# A nanobody against Cas1

Cas1 is a bacterial CRISPR-associated endonuclease that helps insert new spacers into CRISPR arrays. The sequence used here may represent only one domain of the protein.

Target sequence: MEKSIYIFSDGELRRKGNTLYFEGPAGRKYVPVENVRELLIFGEVTINKKLLDFCSQQEILLHFFNPDYALEN

The binder was a nanobody (VHH), numbered sequentially along its chain rather than by an antibody scheme.

Starting sequence: QVQLVESGGGSVQPGESLRLSCQASGRLSSFIVIAWYRQAPGKQRELVARIFSNGGTNYGDSAWGRFTISRDNTRNTVYLQMTSLNVEDTAVYYCNGVRPNSRNGGLGEEYWGRGTQVTVSS

Here is the predicted structure of the unmutated complex.
Amino acid sequence: MEKSIYIFSDGELRRKGNTLYFEGPAGRKYVPVENVRELLIFGEVTINKKLLDFCSQQEILLHFFNPDYALEN
Amino acid sequence: QVQLVESGGGSVQPGESLRLSCQASGRLSSFIVIAWYRQAPGKQRELVARIFSNGGTNYGDSAWGRFTISRDNTRNTVYLQMTSLNVEDTAVYYCNGVRPNSRNGGLGEEYWGRGTQVTVSS
Repeated sequence: MEKSIYIFSDGELRRKGNTLYFEGPAGRKYVPVENVRELLIFGEVTINKKLLDFCSQQEILLHFFNPDYALEN
Repeated sequence: QVQLVESGGGSVQPGESLRLSCQASGRLSSFIVIAWYRQAPGKQRELVARIFSNGGTNYGDSAWGRFTISRDNTRNTVYLQMTSLNVEDTAVYYCNGVRPNSRNGGLGEEYWGRGTQVTVSS
């Protein structure tokens, strides 16, 4: 296992070619996928089948968490 | 400038127990996730355990139900209780913290400690 990517804000995760990007309130951010084992998603994030198929092909695990896992105190 | 400092490493015999501590210089509650990773010589760094801000946990395969992660906010510390240690648990153990950063496009900002050595030998 190499790297875990954490997504805390609301937005959309999309495939573009052989990479991913996240569109959130602060704009678009590339998510480098080399050596990525998993994405941990805490915000309300929209995904489509094309993204799911890509993650399956690349063996990237997707974990979805309830918002209470990311509460700041 | 938040720092994570590991302690509690040392040399033990197979079958013994050891508790690692990770203390934050800032507020521990600013981290959504605190995790322990380990790296044995010649191997890649691997997840051992994770604790989330709501108290939820998950564990890497290497833990085999022998390790427990816990959080004590009053001591500003996350613990890794390791039991039934064997020689394959010999590694440098790293504390990792992740928190939101608005300047990182909604992605988490990671912090790493310097690591603490755990050695299990007869």

The site on Cas1 comprised strands bearing Tyr6, Lys29, Glu38, Leu40 and Phe65, loop residues such as Phe8 and Phe42, and a helical stretch from Asp68 to Ala70. All structures and binding outcomes below came from prediction, and none was measured.

A script chose the swaps. Each variant was built on, and compared with, the best design so far, called the reference.

## The target's strands and aromatic patch

Relative to the reference, the variant with p.Val33Tyr, p.Phe52Leu and p.Gly106Tyr was predicted to bind worse. In the starting binder, Val33 of CDR1 lay against target Tyr6, and Gly106 of CDR3 shared a backbone hydrogen bond with target Phe8. Phe52 of CDR2 sat in a hydrophobic patch formed by the target's Leu40, Phe42, Phe65 and Tyr69. The variant could not be placed reliably, so its contacts were unknown. The tyrosines may have crowded the interface, or leucine may have underfilled the patch.

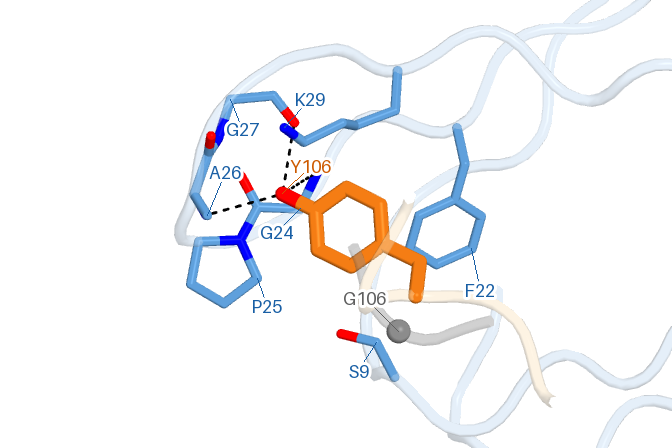
The p.Gly106Tyr swap near target Ser9, Phe22 and Lys29, with the old side chain gray, the new one orange and target residues blue. Dashes in these pictures mark polar contacts in a single prediction; a bond that most other predictions lack is treated as absent in the text.

The interface with the target after p.Arg50Met was predicted to be far less stable. Binder Arg50, in CDR2, had formed a salt bridge with target Glu38, hydrogen-bonded to target Ser4 and Tyr6, and rested on target Leu40. No dependable model of the variant complex emerged. Methionine offers a long, flexible chain but neither a charge nor side-chain hydrogen-bond donors, so the loss of polar contacts was the likely cause.

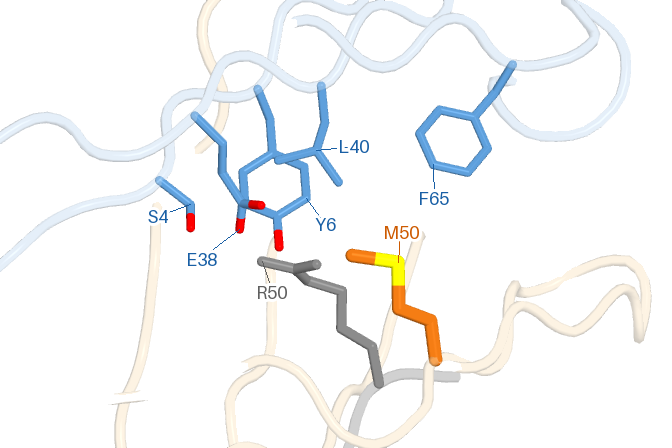
The p.Arg50Met swap with target Ser4, Tyr6, Glu38, Leu40 and Phe65.

Of the reference and the variant with p.Phe52His, p.Arg99Leu and p.Gly108Asp, the better predicted binder was the reference, by far. The variant's position on Cas1 was uncertain. Histidine put a more polar ring where binder Phe52 had met the hydrophobic patch. In CDR3, aspartate added bulk and charge at Gly108, whose backbone had bonded to that of target Tyr6, while Arg99 had only grazed target Phe8. The first two changes looked more disruptive, although neither was tested alone.

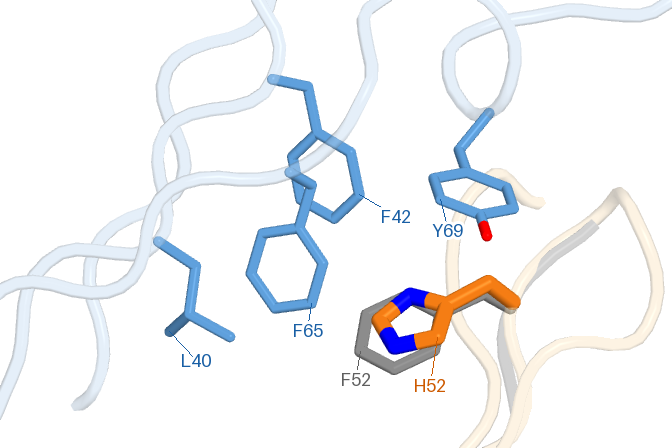
The p.Phe52His swap with target Leu40, Phe42, Phe65 and Tyr69.

Predicted affinity for p.Arg50Trp was severely compromised. Again, no reliable binding mode was found. Tryptophan has a broad surface and can donate a hydrogen bond, but it cannot replace the salt bridge to target Glu38. Together with the methionine result, this suggested that the site needed arginine's charge and reach more than hydrophobic bulk.

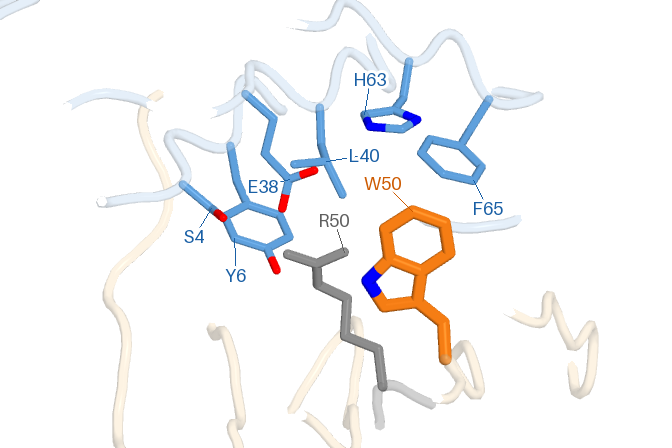
The p.Arg50Trp swap with target Ser4, Tyr6, Glu38, Leu40, His63 and Phe65.

Under p.Arg99Phe, predicted affinity for the target held roughly steady. Like the arginine before it, binder Phe99 merely brushed target Phe8, so having a ring nearby produced no real aromatic packing. Elsewhere, binder Ser29 stopped packing against target Asn73. Position 99 appeared to be peripheral, and the reference stayed unchanged.

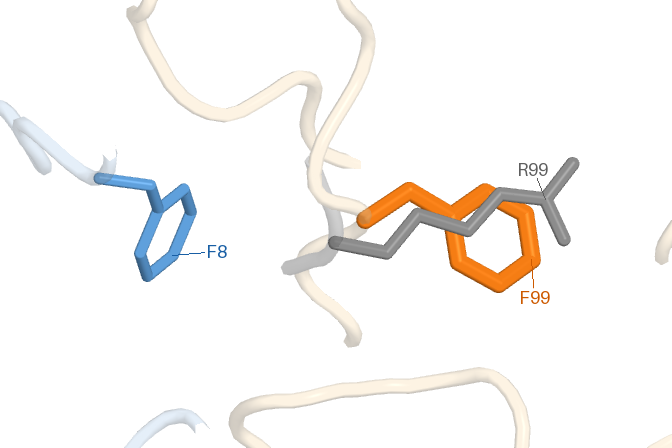
The p.Arg99Phe swap beside target Phe8.

## CDR2 along the target's helix

Against the target, p.Ser53Ala made for a better predicted binder. Binder Ser53 had hydrogen-bonded to the backbone of target Tyr69 and Leu71. Alanine kept the backbone-to-backbone bond with Tyr69 and packed against target Ala70 and Leu71. Next door, binder Asn54 gained backbone hydrogen bonds to target Leu71 and Asn73, and the binder's own framework Asn73 bonded to target Glu72. Binder Ser29 lost its packing on target Asn73, as did Phe52 on target Leu40.

A methyl group plausibly suited this nonpolar spot better than a hydroxyl, letting the loop settle along the target's main chain. This variant became the reference.

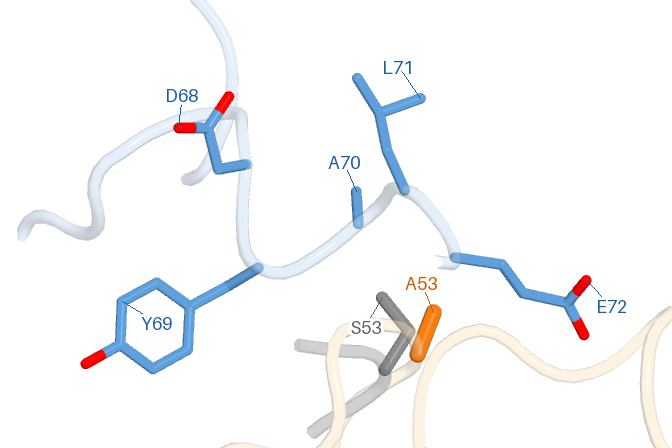
The p.Ser53Ala swap with target Asp68, Tyr69, Ala70, Leu71 and Glu72.

## CDR3 at the strand edge, with CDR2 alongside

Relative to the new reference, the combination of p.Pro100Arg, p.Asn104Leu and p.Gly106Pro probably bound worse, according to the prediction. Binder Arg100 packed on target Phe8 as proline had, while Leu104 gave up asparagine's hydrogen bond to target Lys29 and scarcely reached it. Pro106 kept the backbone bond to Phe8 and added packing on target Phe22 and Lys29.

Binder Leu107, however, lost its packing on target Ile7 and Lys29, while framework Tyr37 gained a hydrogen bond to target Ser4. With gains and losses mixed, the contacts did not single out a cause.

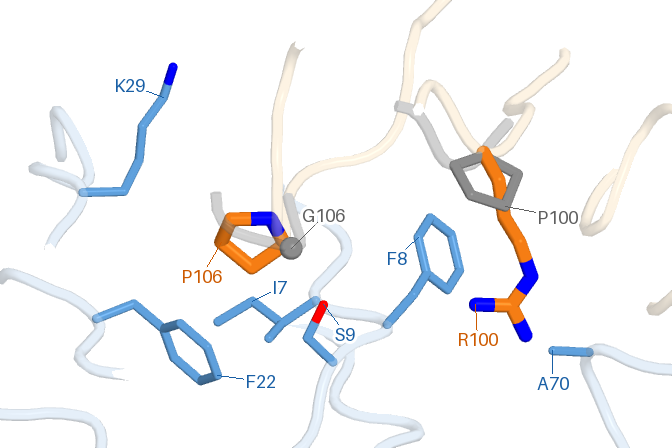
The p.Gly106Pro and p.Pro100Arg swaps with target Ile7, Phe8, Phe22 and Lys29.

The interface after p.Phe52Leu, p.Gly106Leu and p.Gly108Thr was expected to be much less stable. The modelling gave no trustworthy complex. Binder Gly106 and Gly108 had paired with the backbone of target Phe8 and Tyr6, and such a close approach may leave little room for branched side chains. Leucine also removed the ring that binder Phe52 had set against target Phe42, Phe65 and Tyr69. These effects could not be separated.

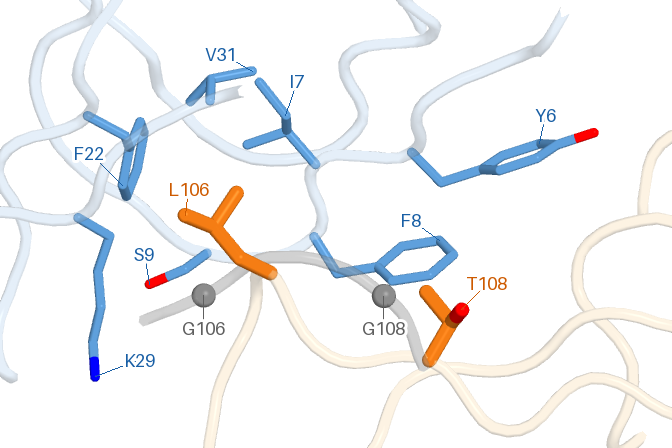
The p.Gly106Leu and p.Gly108Thr swaps with target Tyr6, Ile7, Phe8, Phe22 and Lys29.

Between the reference and the variant with p.Arg50Val, p.Asn104Gln and p.Leu107Phe, the prediction strongly favored the reference. The variant had no well-defined placement. Valine could not supply the salt bridge to target Glu38, which, given the earlier swaps at binder position 50, might have been enough to explain the result. Little could therefore be learned about lengthening binder Asn104 near target Lys29, or enlarging Leu107, which had packed on target Ile7, Phe22 and Lys29.

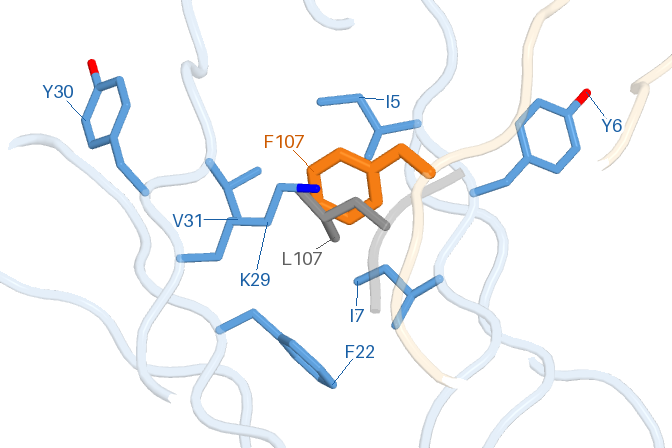
The p.Leu107Phe swap with target Ile7, Phe22, Lys29 and Val31.

Predicted affinity for the variant with p.Gly56Lys, p.Pro100Arg and p.Asn104Leu was improved. In CDR2, Gly56 had hardly met target Tyr69, whereas lysine packed against it, as a long aliphatic chain can against a ring. Binder Arg100 maintained the packing on target Phe8, Leu104 again lost the hydrogen bond to target Lys29, and Leu107 shifted from Lys29 to target Val31.

The same swaps at 100 and 104 had fared worse with p.Gly106Pro, which made Lys56 a plausible contributor, though it was never isolated. All three swaps entered the reference.

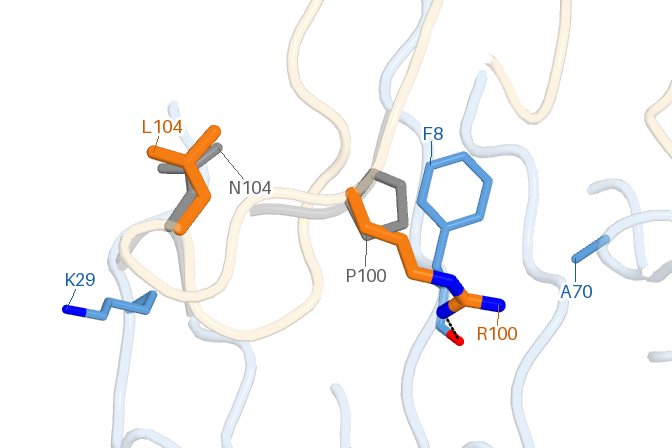
The p.Pro100Arg and p.Asn104Leu swaps with target Phe8, Lys29 and Ala70.

## Around target Tyr6 and Phe8

Under p.Val98Thr, predicted affinity went down. Binder Val98, in CDR3, had packed on target Tyr6 and Phe8, and threonine still touched both. The two residues have nearly the same shape, but threonine replaces a methyl with a hydroxyl. The likely cost was placing that polar group against aromatic rings with no new hydrogen bond to the target in return.

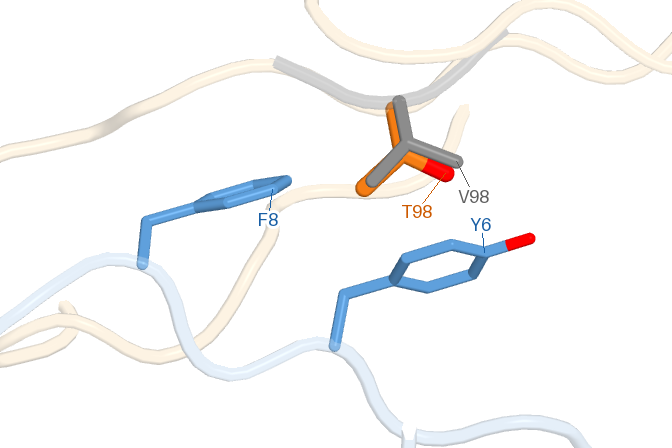
The p.Val98Thr swap with target Tyr6 and Phe8.

Against the target, p.Ile32Ala, p.Lys56Arg and p.Arg99Ser together made for an essentially unchanged binder in the prediction. Ala32, in CDR1, still packed on target Phe8 and Ala70, Arg56 lay on target Tyr69 as lysine had, and Ser99 remained at the fringe of Phe8. Binder Asn54 lost hydrogen bonds to target Asp68 and Leu71, and Leu107 left target Val31. The swapped positions seemed tolerant, although opposing effects could have cancelled. The reference was retained.

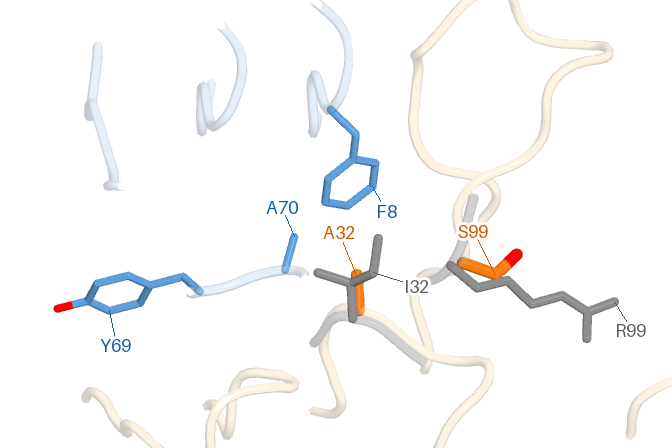
The p.Ile32Ala and p.Arg99Ser swaps with target Phe8, Tyr69 and Ala70.

## The CDR2 tip and the CDR3 backbone

Relative to the reference, the variant with p.Ala53Ser, p.Asn54Ser and p.Gly106Pro was predicted to bind far worse. Binder Ser53 bonded to the backbone of target Leu71 but lost alanine's packing and its backbone bond with target Tyr69. Ser54 packed on and bonded to Tyr69, giving up asparagine's contacts with target Asp68, Leu71 and Asn73. Pro106 again packed on target Phe22 and Lys29, while binder Leu107 lost target Val31. The rearranged CDR2 tip was the likeliest cause, since serine had already proved less favorable at 53.

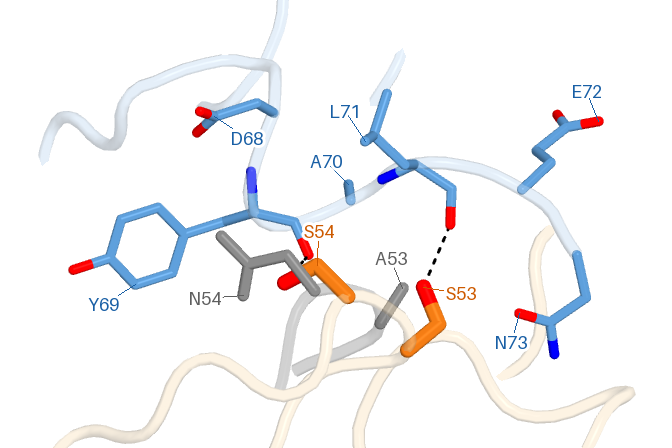
The p.Asn54Ser and p.Ala53Ser swaps with target Asp68 through Asn73.

The interface after p.Lys56Met, p.Arg100Tyr and p.Gly108Phe was computed to be far less stable. The variant could not be positioned with confidence. Methionine and tyrosine might in principle have preserved the packing on target Tyr69 and Phe8, respectively. Phenylalanine, though, put a large ring where binder Gly108 had paired with the backbone of target Tyr6. Every variant that replaced this glycine fared far worse, but each carried other swaps too.

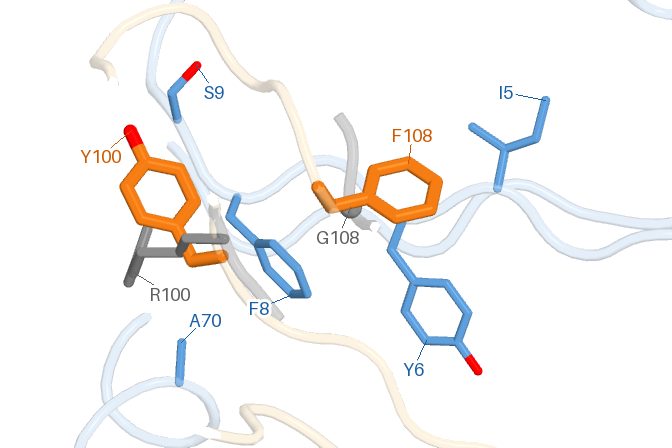
The p.Arg100Tyr and p.Gly108Phe swaps, laid onto the earlier design's pose, with target Ile5, Tyr6, Phe8, Ser9 and Ala70.

Of the reference and the variant with p.Ile34Met, p.Asn101Ser and p.Gly106Pro, the better predicted binder was the variant. Binder positions 34 in CDR1 and 101 in CDR3 made no lasting target contact before or after, so any effect was presumably indirect. Pro106 retained the backbone bond to target Phe8 and packed on target Phe22 and Lys29, while binder Leu107 lost target Ile7.

Proline may have stiffened the loop while adding nonpolar surface. It had also appeared in less favorable variants, however, so any benefit remained unproven. All three swaps were carried forward.

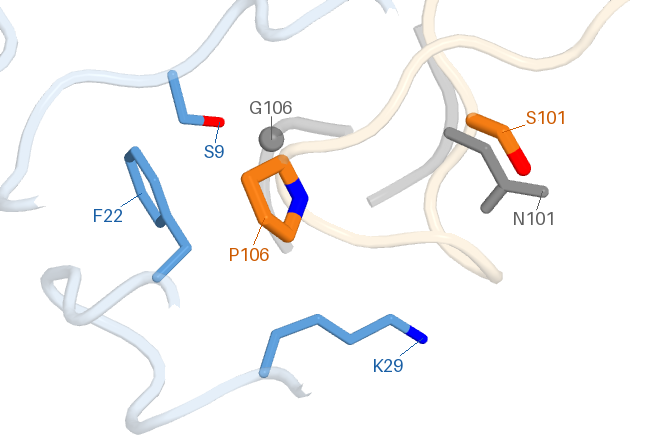
The p.Gly106Pro and p.Asn101Ser swaps with target Ser9, Phe22 and Lys29.

Predicted affinity for p.Asn54Gly was badly compromised. Glycine made backbone hydrogen bonds to target Tyr69, Leu71 and Asn73, but lost asparagine's bond to the backbone of target Asp68 and its packing on Asp68 and Tyr69. Binder Ala53 also stopped packing on target Leu71. Backbone bonding apparently could not replace the side chain, and glycine may have loosened the loop. The reference was kept.

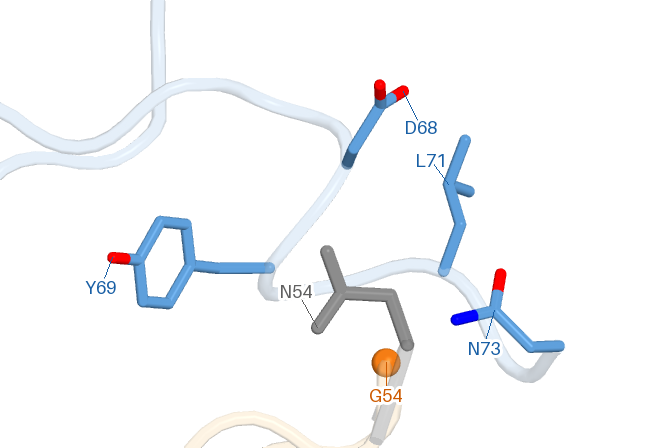
The p.Asn54Gly swap with target Asp68, Tyr69, Leu71 and Asn73.

## The whole interface

The best design overall carried p.Ile34Met, p.Ser53Ala, p.Gly56Lys, p.Pro100Arg, p.Asn101Ser, p.Asn104Leu and p.Gly106Pro. It was predicted to bind far better than the starting nanobody, with moderate confidence in the modelled interface.

Final sequence: QVQLVESGGGSVQPGESLRLSCQASGRLSSFIVMAWYRQAPGKQRELVARIFANGKTNYGDSAWGRFTISRDNTRNTVYLQMTSLNVEDTAVYYCNGVRRSSRLGPLGEEYWGRGTQVTVSS

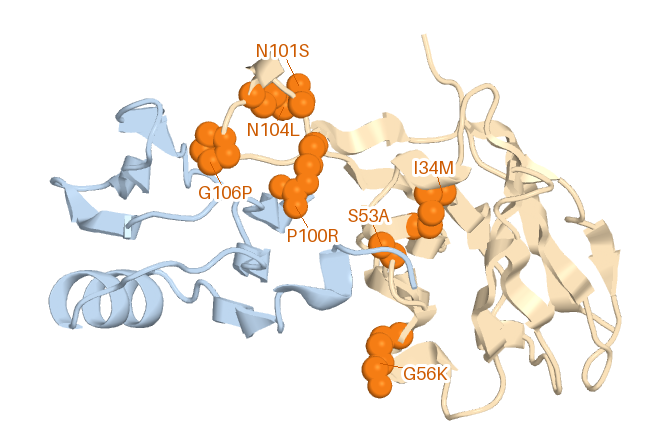
The final complex, with Cas1 pale blue, the binder pale orange and side chains that differ from the start as orange spheres.

## What Cas1 wants from a binder

The predictions most clearly favored binder Arg50 opposite target Glu38 and Tyr6, a small nonpolar Ala53 against target Ala70 and Leu71, Asn54 reaching the backbone of target Asp68, and nonpolar Val98 against target Tyr6 and Phe8. Single swaps supported each choice.

Combined swaps gave weaker support for Phe52 in the aromatic patch, a long Lys or Arg at 56 on target Tyr69, and Gly108 against the backbone of target Tyr6. Binder position 106 accepted glycine or, in some combinations, proline beside target Phe8. Position 99 appeared largely free to vary.

The predictions argued against hydrophobic replacements at binder position 50, hydroxyls at 53 or 98, and shortening Asn54. More tentatively, they disfavored replacing Phe52, placing leucine or tyrosine at 106, or adding a side chain at 108.